Client: The target is a cupin type-2 domain-containing protein from Renibacterium salmoninarum. Where does my 63-residue minibinder sit on it?

Target: MTIMRSKLTPHNAPPLHVHSNEDEFWVVLSGKVRFWVGGDSLETCTTHDAGPGAVVYGPRGVAHTFDTVTENSEVLIGNTPGGIEGYFTGLGAQEERRDEEHLDFSGQFGITIIGPAPDLHA

Starting binder: GEFEILPNPGKLGEELTIEDAREALRQLDEFERRHPNLSPDIREFFRIAKEINEERLRELLAQ

Predicted structure:
Amino acid sequence: MTIMRSKLTPHNAPPLHVHSNEDEFWVVLSGKVRFWVGGDSLETCTTHDAGPGAVVYGPRGVAHTFDTVTENSEVLIGNTPGGIEGYFTGLGAQEERRDEEHLDFSGQFGITIIGPAPDLHA
Amino acid sequence: GEFEILPNPGKLGEELTIEDAREALRQLDEFERRHPNLSPDIREFFRIAKEINEERLRELLAQ
């Protein structure tokens, strides 16, 4: 699992995307973060807001993006192979082989951009 | 699978009440009980989230 501490700032949200090979977890450390989930465009997504101490679980195959609601936010972001079941069963053996090969290329396989980035501060 | 947000839906830290912090801790514990074999890295995420809520609870109770 890769864990990253990230500062979320205005105008820097990622585009709406889907992970094919990884689940994601977030912990909100400070600020307020809006998540768009489950749609094929920003307009069709359901939105959820999360504040400090919230855990957000984003399973693979579900489109999402996020943006800071406050002027800034801090989050921990973790990516893990195989989903929650993968934590229990070790499904990462197959993904580890393929991920190692593809990580040497560009580092980011299995992510499909399907829509624009939101901008709550536009 | 479904996208899940456990708990504190959109409140800033200073907006959290004693009830909010206690409910947050209950929901985080319940998730871990439903998933007894979470990896150490995922358990660390839950430990950090609980620590945030516990600190807020301690602050509120000290007022």

Consultant: It covers a largely hydrophobic stretch of beta sheet. A short binder strand pairs with the backbone of target V55 and Y57, while the binder's second helix lies across target F25, V27 and L76. The structures are models and every binding effect is a prediction, so nothing here is measured.

Client: What do the replacements P9K and F45M do? Binder P9, in a loop, grazes target D49. F45, on the second helix, rests against target M1, I3, F25, W26, V27, L76, I77 and G78.

Consultant: Predicted binding is greatly improved, making this the current lead. M45 keeps those partners except M1, K9 has no lasting contact, and binder F31 now meets target F25. Flexible methionine may fit the sheet better than a rigid ring, though either replacement could be responsible.

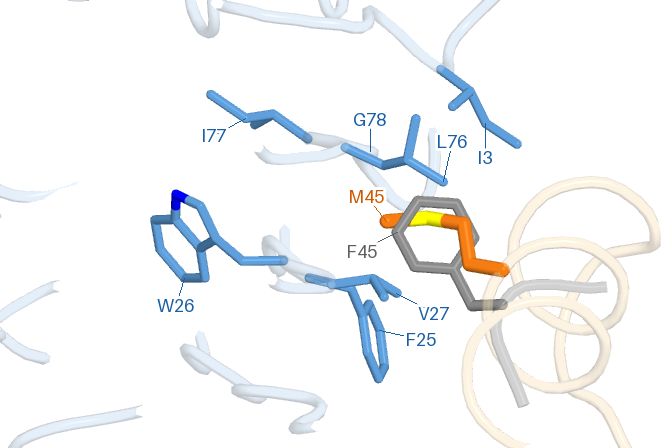
F45M is shown against target F25, V27 and L76, with the old side chain gray, the new one orange and target residues blue. Only one of the repeated predictions is pictured each time, with dashes for its possible hydrogen bonds; only those that persist from model to model count as bonds in the text.

Client: How about I42V with M45A? Binder I42 touches target F25, G78 and T80, a helical turn from M45 and its broad patch.

Consultant: That is a large predicted loss, so neither is kept. Both smaller side chains reach only target F25, probably leaving much of the hydrophobic patch uncovered.

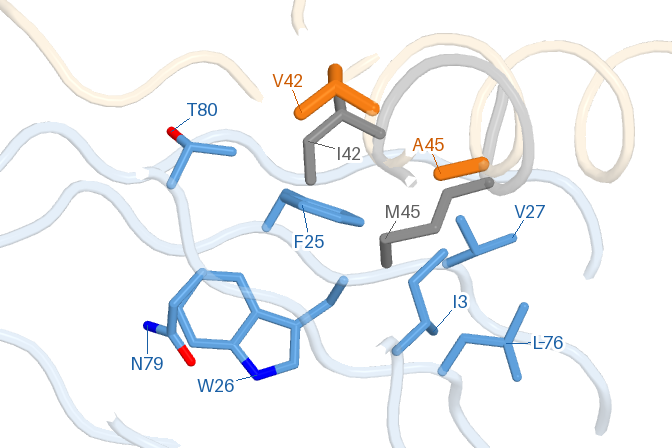
M45A and I42V are shown with target F25, V27, L76 and T80.

Client: And I5V with I52M? In the binder's strand, I5 meets target H48 and V56; on its second helix, I52 meets target L29, P52 and G53.

Consultant: This is expected to be a stronger binder, and both carry forward. The partners stay the same, so contacts alone don't explain the gain.

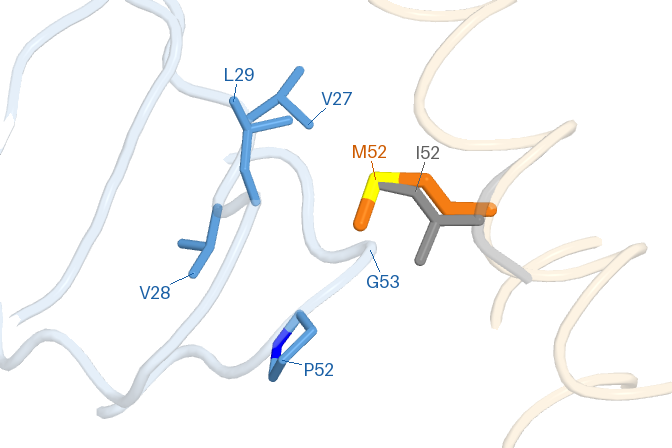
I52M appears beside target L29, P52 and G53.

Client: What of E2H with F46V? Binder E2 brushes target Y57 and P59, while F46, on the second helix, spans target F25 and V55.

Consultant: Predicted binding is sharply reduced, and the current lead stands. H2 remains peripheral, but V46 loses target V55. Valine is plausibly too short to bridge the two target strands.

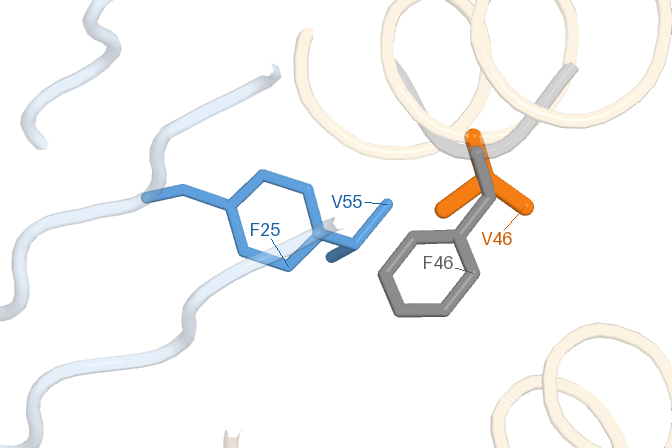
F46V is drawn with target F25 and V55.

Client: This step pairs F3A with A49L. Binder F3, just before the strand, nestles among target residues including W26, V37, V56, P59 and H64. Helical A49 touches target V27.

Consultant: The pair brings a large predicted loss and is dropped. No reliable bound arrangement emerges. Removing the ring may empty a pocket, and leucine may crowd target V27, but the effects can't be separated.

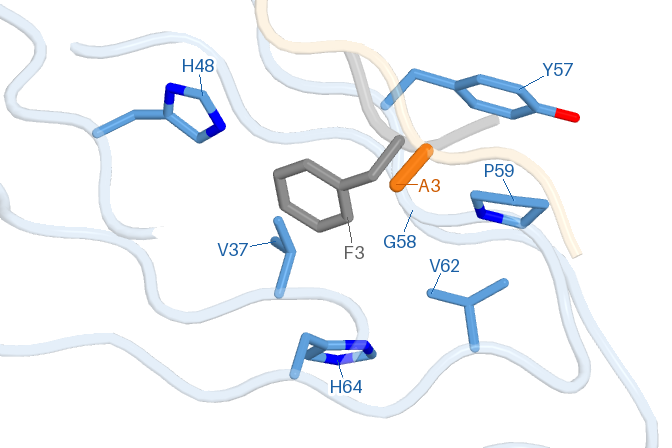
F3A is shown among target V37, P59, V62 and H64.

Client: What about V5M and M52F? Binder V5 lies against target H48 and V56, and M52 against target L29, P52 and G53.

Consultant: It is expected to be a weaker binder, so neither stays. M5 adds target F35, D49 and A50, but binder F3 loses target W26, F35 and Y57, and F52 loses target L29. New contacts may come at a neighbor's expense.

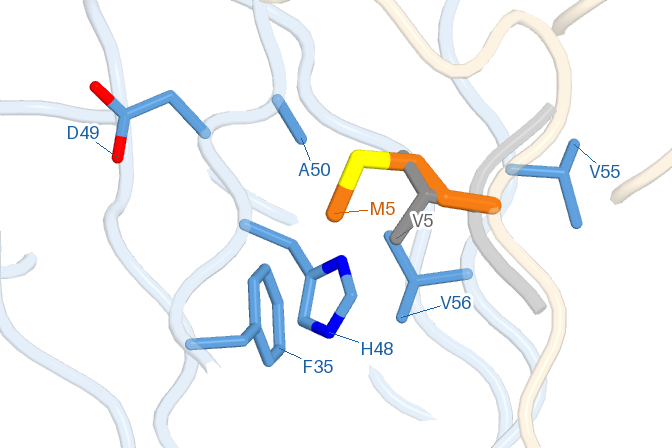
V5M appears with target F35, H48, A50 and V56.

Client: And F31L with M52G? On the binder's first helix, F31 touches target F25 and Y57; M52 covers target L29, P52 and G53.

Consultant: Predicted binding is greatly reduced, and both are set aside. The binder's placement becomes uncertain. Both replacements remove hydrophobic surface, and glycine may also loosen the helix.

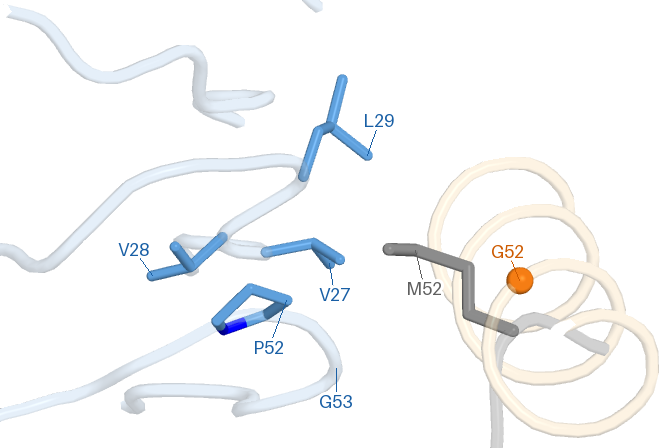
M52G is drawn near target L29, P52 and G53.

Client: What does L16I do alone? Binder L16 sits in a loop without a persistent target contact.

Consultant: It gives a predicted gain and joins the current lead. I16 just reaches target P52, and binder V5 picks up target A50. The beta-branched side chain might settle the loop, an indirect effect these small contact changes can't establish.

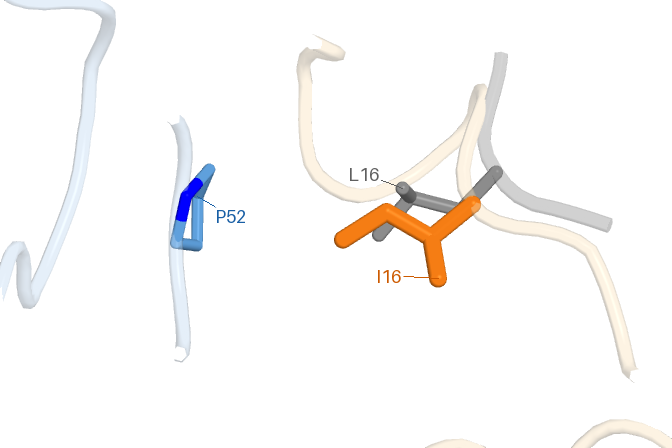
L16I is shown near target P52.

Client: How do F3W and L38Q fare? Binder F3 fills the pocket by target W26 and H64, and loop residue L38 skims target F25.

Consultant: Predicted binding is reduced, so the current lead holds. Q38 settles against target F25, but W3 loses target W26, and binder G10 loses its hydrogen bond to target K32. The larger ring may shift the binder, although Q38 could contribute.

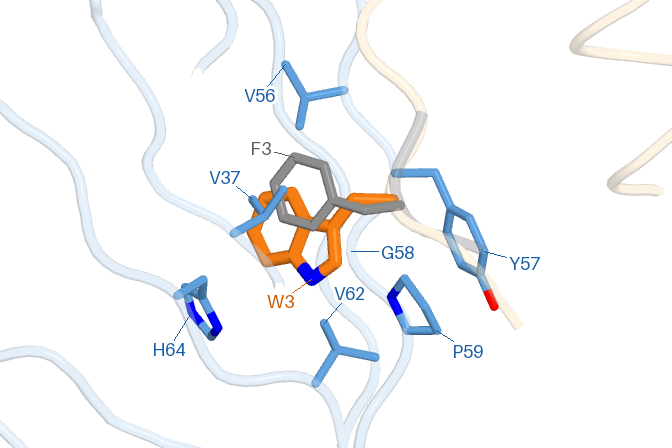
F3W sits among target V37, V56, P59 and H64.

Client: What about L6K with M45S? Binder L6 forms a backbone hydrogen bond with target V55, and M45 covers the patch around target V27 and L76.

Consultant: This is expected to be a much weaker binder and isn't kept. There is no dependable placement to inspect. Small, polar serine probably suits that patch poorly, and lysine may disturb the strand.

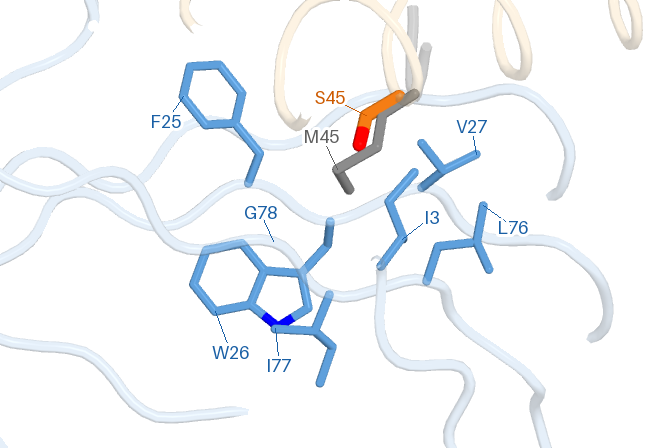
M45S is overlaid on the earlier design's pose, beside target F25, V27 and L76.

Client: And E2G? Binder E2, near the chain's start, lightly touches target Y57 and P59.

Consultant: Predicted binding is essentially unchanged, so E2 stays. Glycine makes the same glancing contacts, suggesting the acidic side chain contributes little.

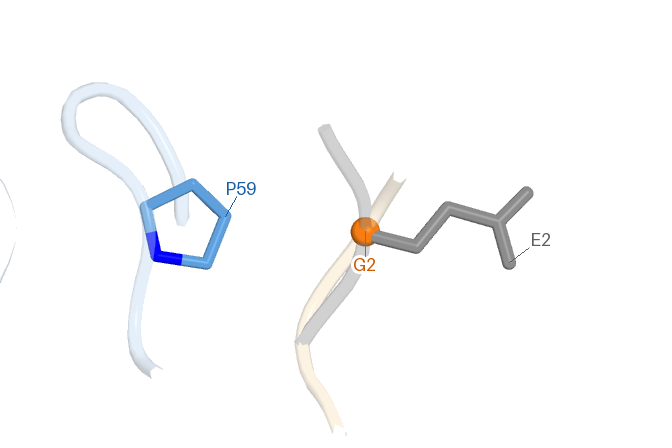
E2G appears next to target P59.

Client: What happens with L6E, where the binder's backbone pairs with target V55?

Consultant: There is a large predicted loss, and leucine stays. E6 loses that hydrogen bond and only grazes target G53, A54 and V55. Even backbone pairing can depend on the side chain, perhaps because charge is costly beside this nonpolar surface.

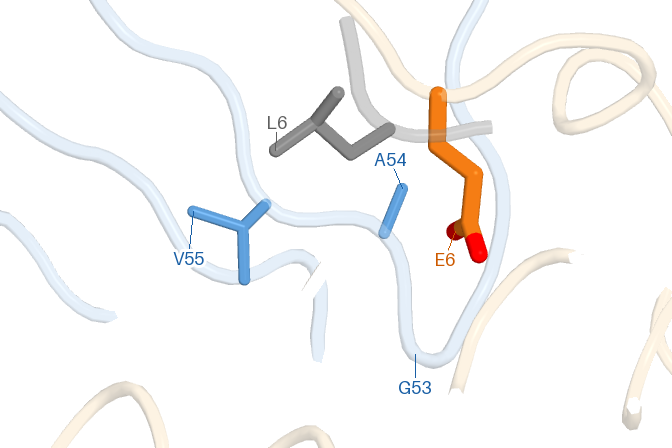
L6E is shown along target G53, A54 and V55.

Client: And P7L? Binder P7 follows the strand and rests on target A54.

Consultant: Predicted binding is strongly reduced, so proline remains. L7 hardly reaches A54, and binder V5 loses target A50, although binder N8 gains a hydrogen bond to the backbone of target P52. Proline's rigidity probably helps shape the strand's exit.

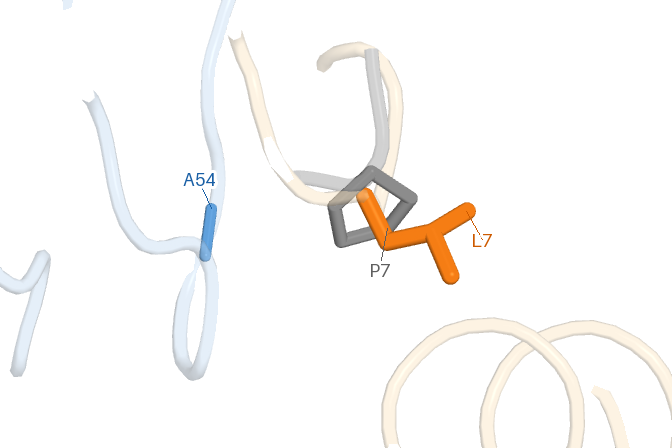
P7L is drawn with target A54.

Client: How about E2K and G13A? Binder E2 skims target Y57 and P59, and loop residue G13 skims target P52.

Consultant: The pair leaves predicted binding about level and isn't adopted. Both contacts stay light, and tolerance of a charge reversal argues against an important salt bridge at binder position 2.

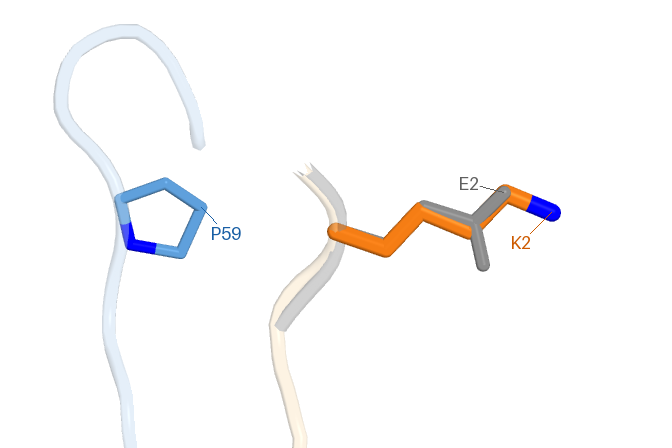
E2K is shown beside target P59.

Client: What about G13A alone, at that light contact with target P52?

Consultant: Predicted binding is effectively unchanged, and G13 stays. The added methyl group still leaves only a faint contact with P52.

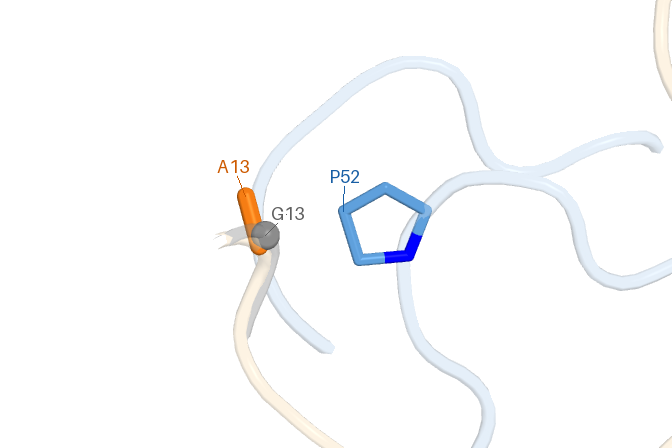
G13A appears near target P52.

Client: This step combines F3Y and V5F. Binder F3 occupies the pocket by target H64, and V5 touches target H48, A50 and V56.

Consultant: There is no clear predicted gain or loss, so the current lead stands. Y3 keeps most pocket contacts and hydrogen-bonds to H64. F5 takes over the contact with target F35 but loses A50. These trades may cancel out.

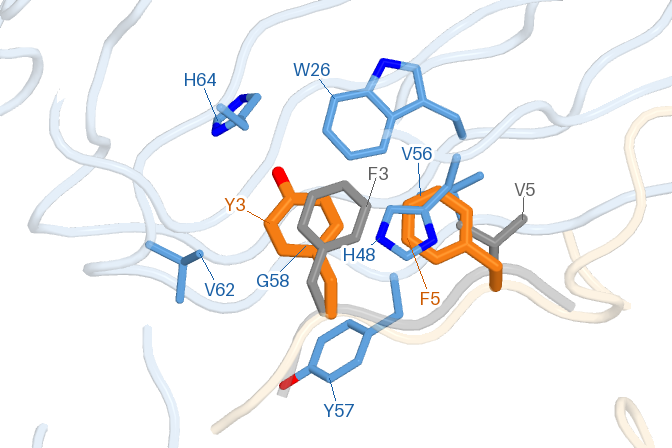
F3Y and V5F are drawn with target W26, H48, V56 and H64.

Client: What of L6P with S39A? Binder L6 pairs with target V55, and loop residue S39 brushes target T80.

Consultant: A much weaker binder is expected, and both are discarded. The complex has no trustworthy arrangement. Proline lacks the backbone NH used in strand pairing, making it the likelier cause, though S39A isn't tested separately.

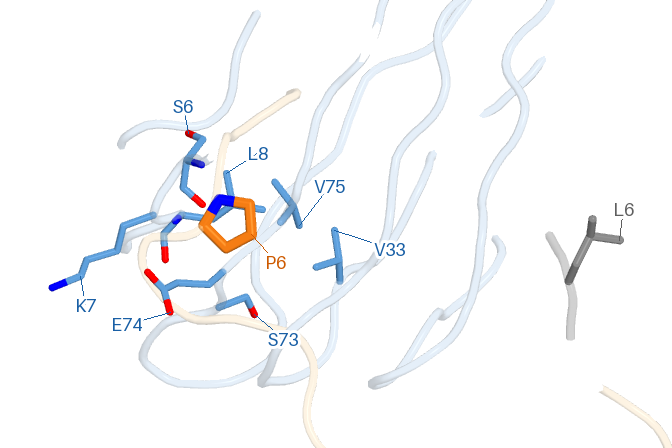
L6P is overlaid on the earlier design's pose, with target K7, L8, V33 and E74.

Client: And G13V with Q27I? Binder G13 grazes target P52, while Q27, on the first helix, has no consistent target partner.

Consultant: Predicted binding is about the same, so neither carries forward. V13 still only grazes P52 and I27 finds no partner, so the added hydrophobic surface seems to go unused.

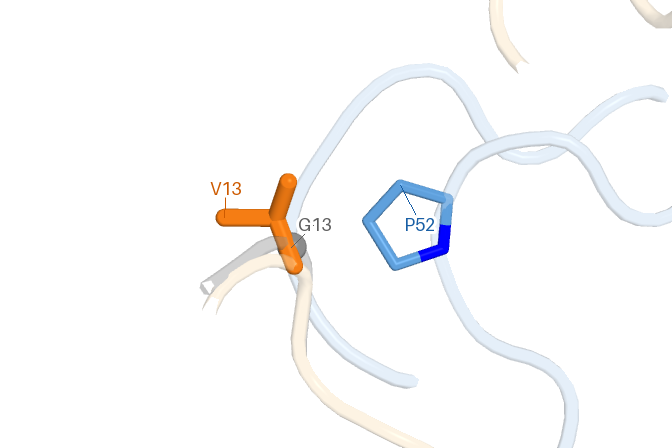
G13V is shown near target P52.

Client: What do I42Y and M45A do? Binder I42 now touches target F25 and G78, beside the patch under M45.

Consultant: They produce a large predicted loss and aren't kept. Y42 touches target F25, Y57 and I84 and hydrogen-bonds to target T80, but A45 retains only F25. Contacts at the rim apparently can't make up for an uncovered center.

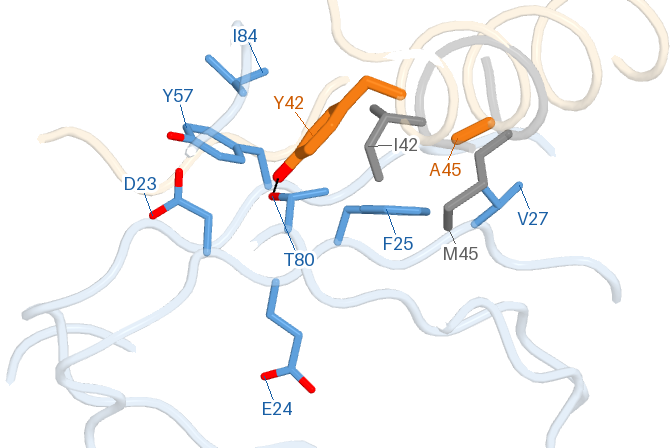
M45A and I42Y appear with target F25, Y57, T80 and I84.

Client: Which design comes out best overall?

Consultant: The current lead, carrying I5V, P9K, L16I, F45M and I52M. It is expected to be a much stronger binder than the start, and its interface is modeled with confidence.

Final binder: GEFEVLPNKGKLGEEITIEDAREALRQLDEFERRHPNLSPDIREMFRIAKEMNEERLRELLAQ

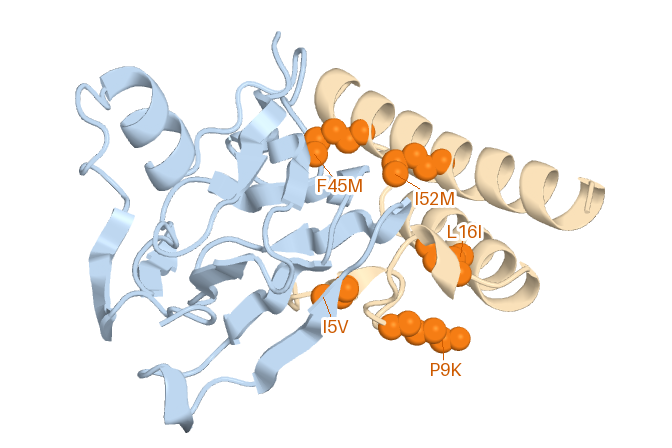
The whole final complex shows the target in pale blue, the binder in pale orange and the changed side chains as orange spheres.

Client: So what does this target want from a binder?

Consultant: The predictions favor a paired strand and a snugly fitting helix. Along the binder's strand, that means phenylalanine or perhaps tyrosine at position 3, a hydrophobic residue at 5, leucine at 6 and proline at 7, with backbone bonds to target V55 and Y57. Isoleucine suits binder loop position 16.

On the second helix, they favor methionine at 45 and 52, supported by binder I42, F46, a small A49 and the first helix's F31, although that evidence comes from paired replacements. Binder positions 2 and 13 tolerate variety. The predictions argue against charge or proline at 6, alanine or tryptophan at 3, and shrinking the hydrophobic anchors, especially M45, even when new contacts appear elsewhere.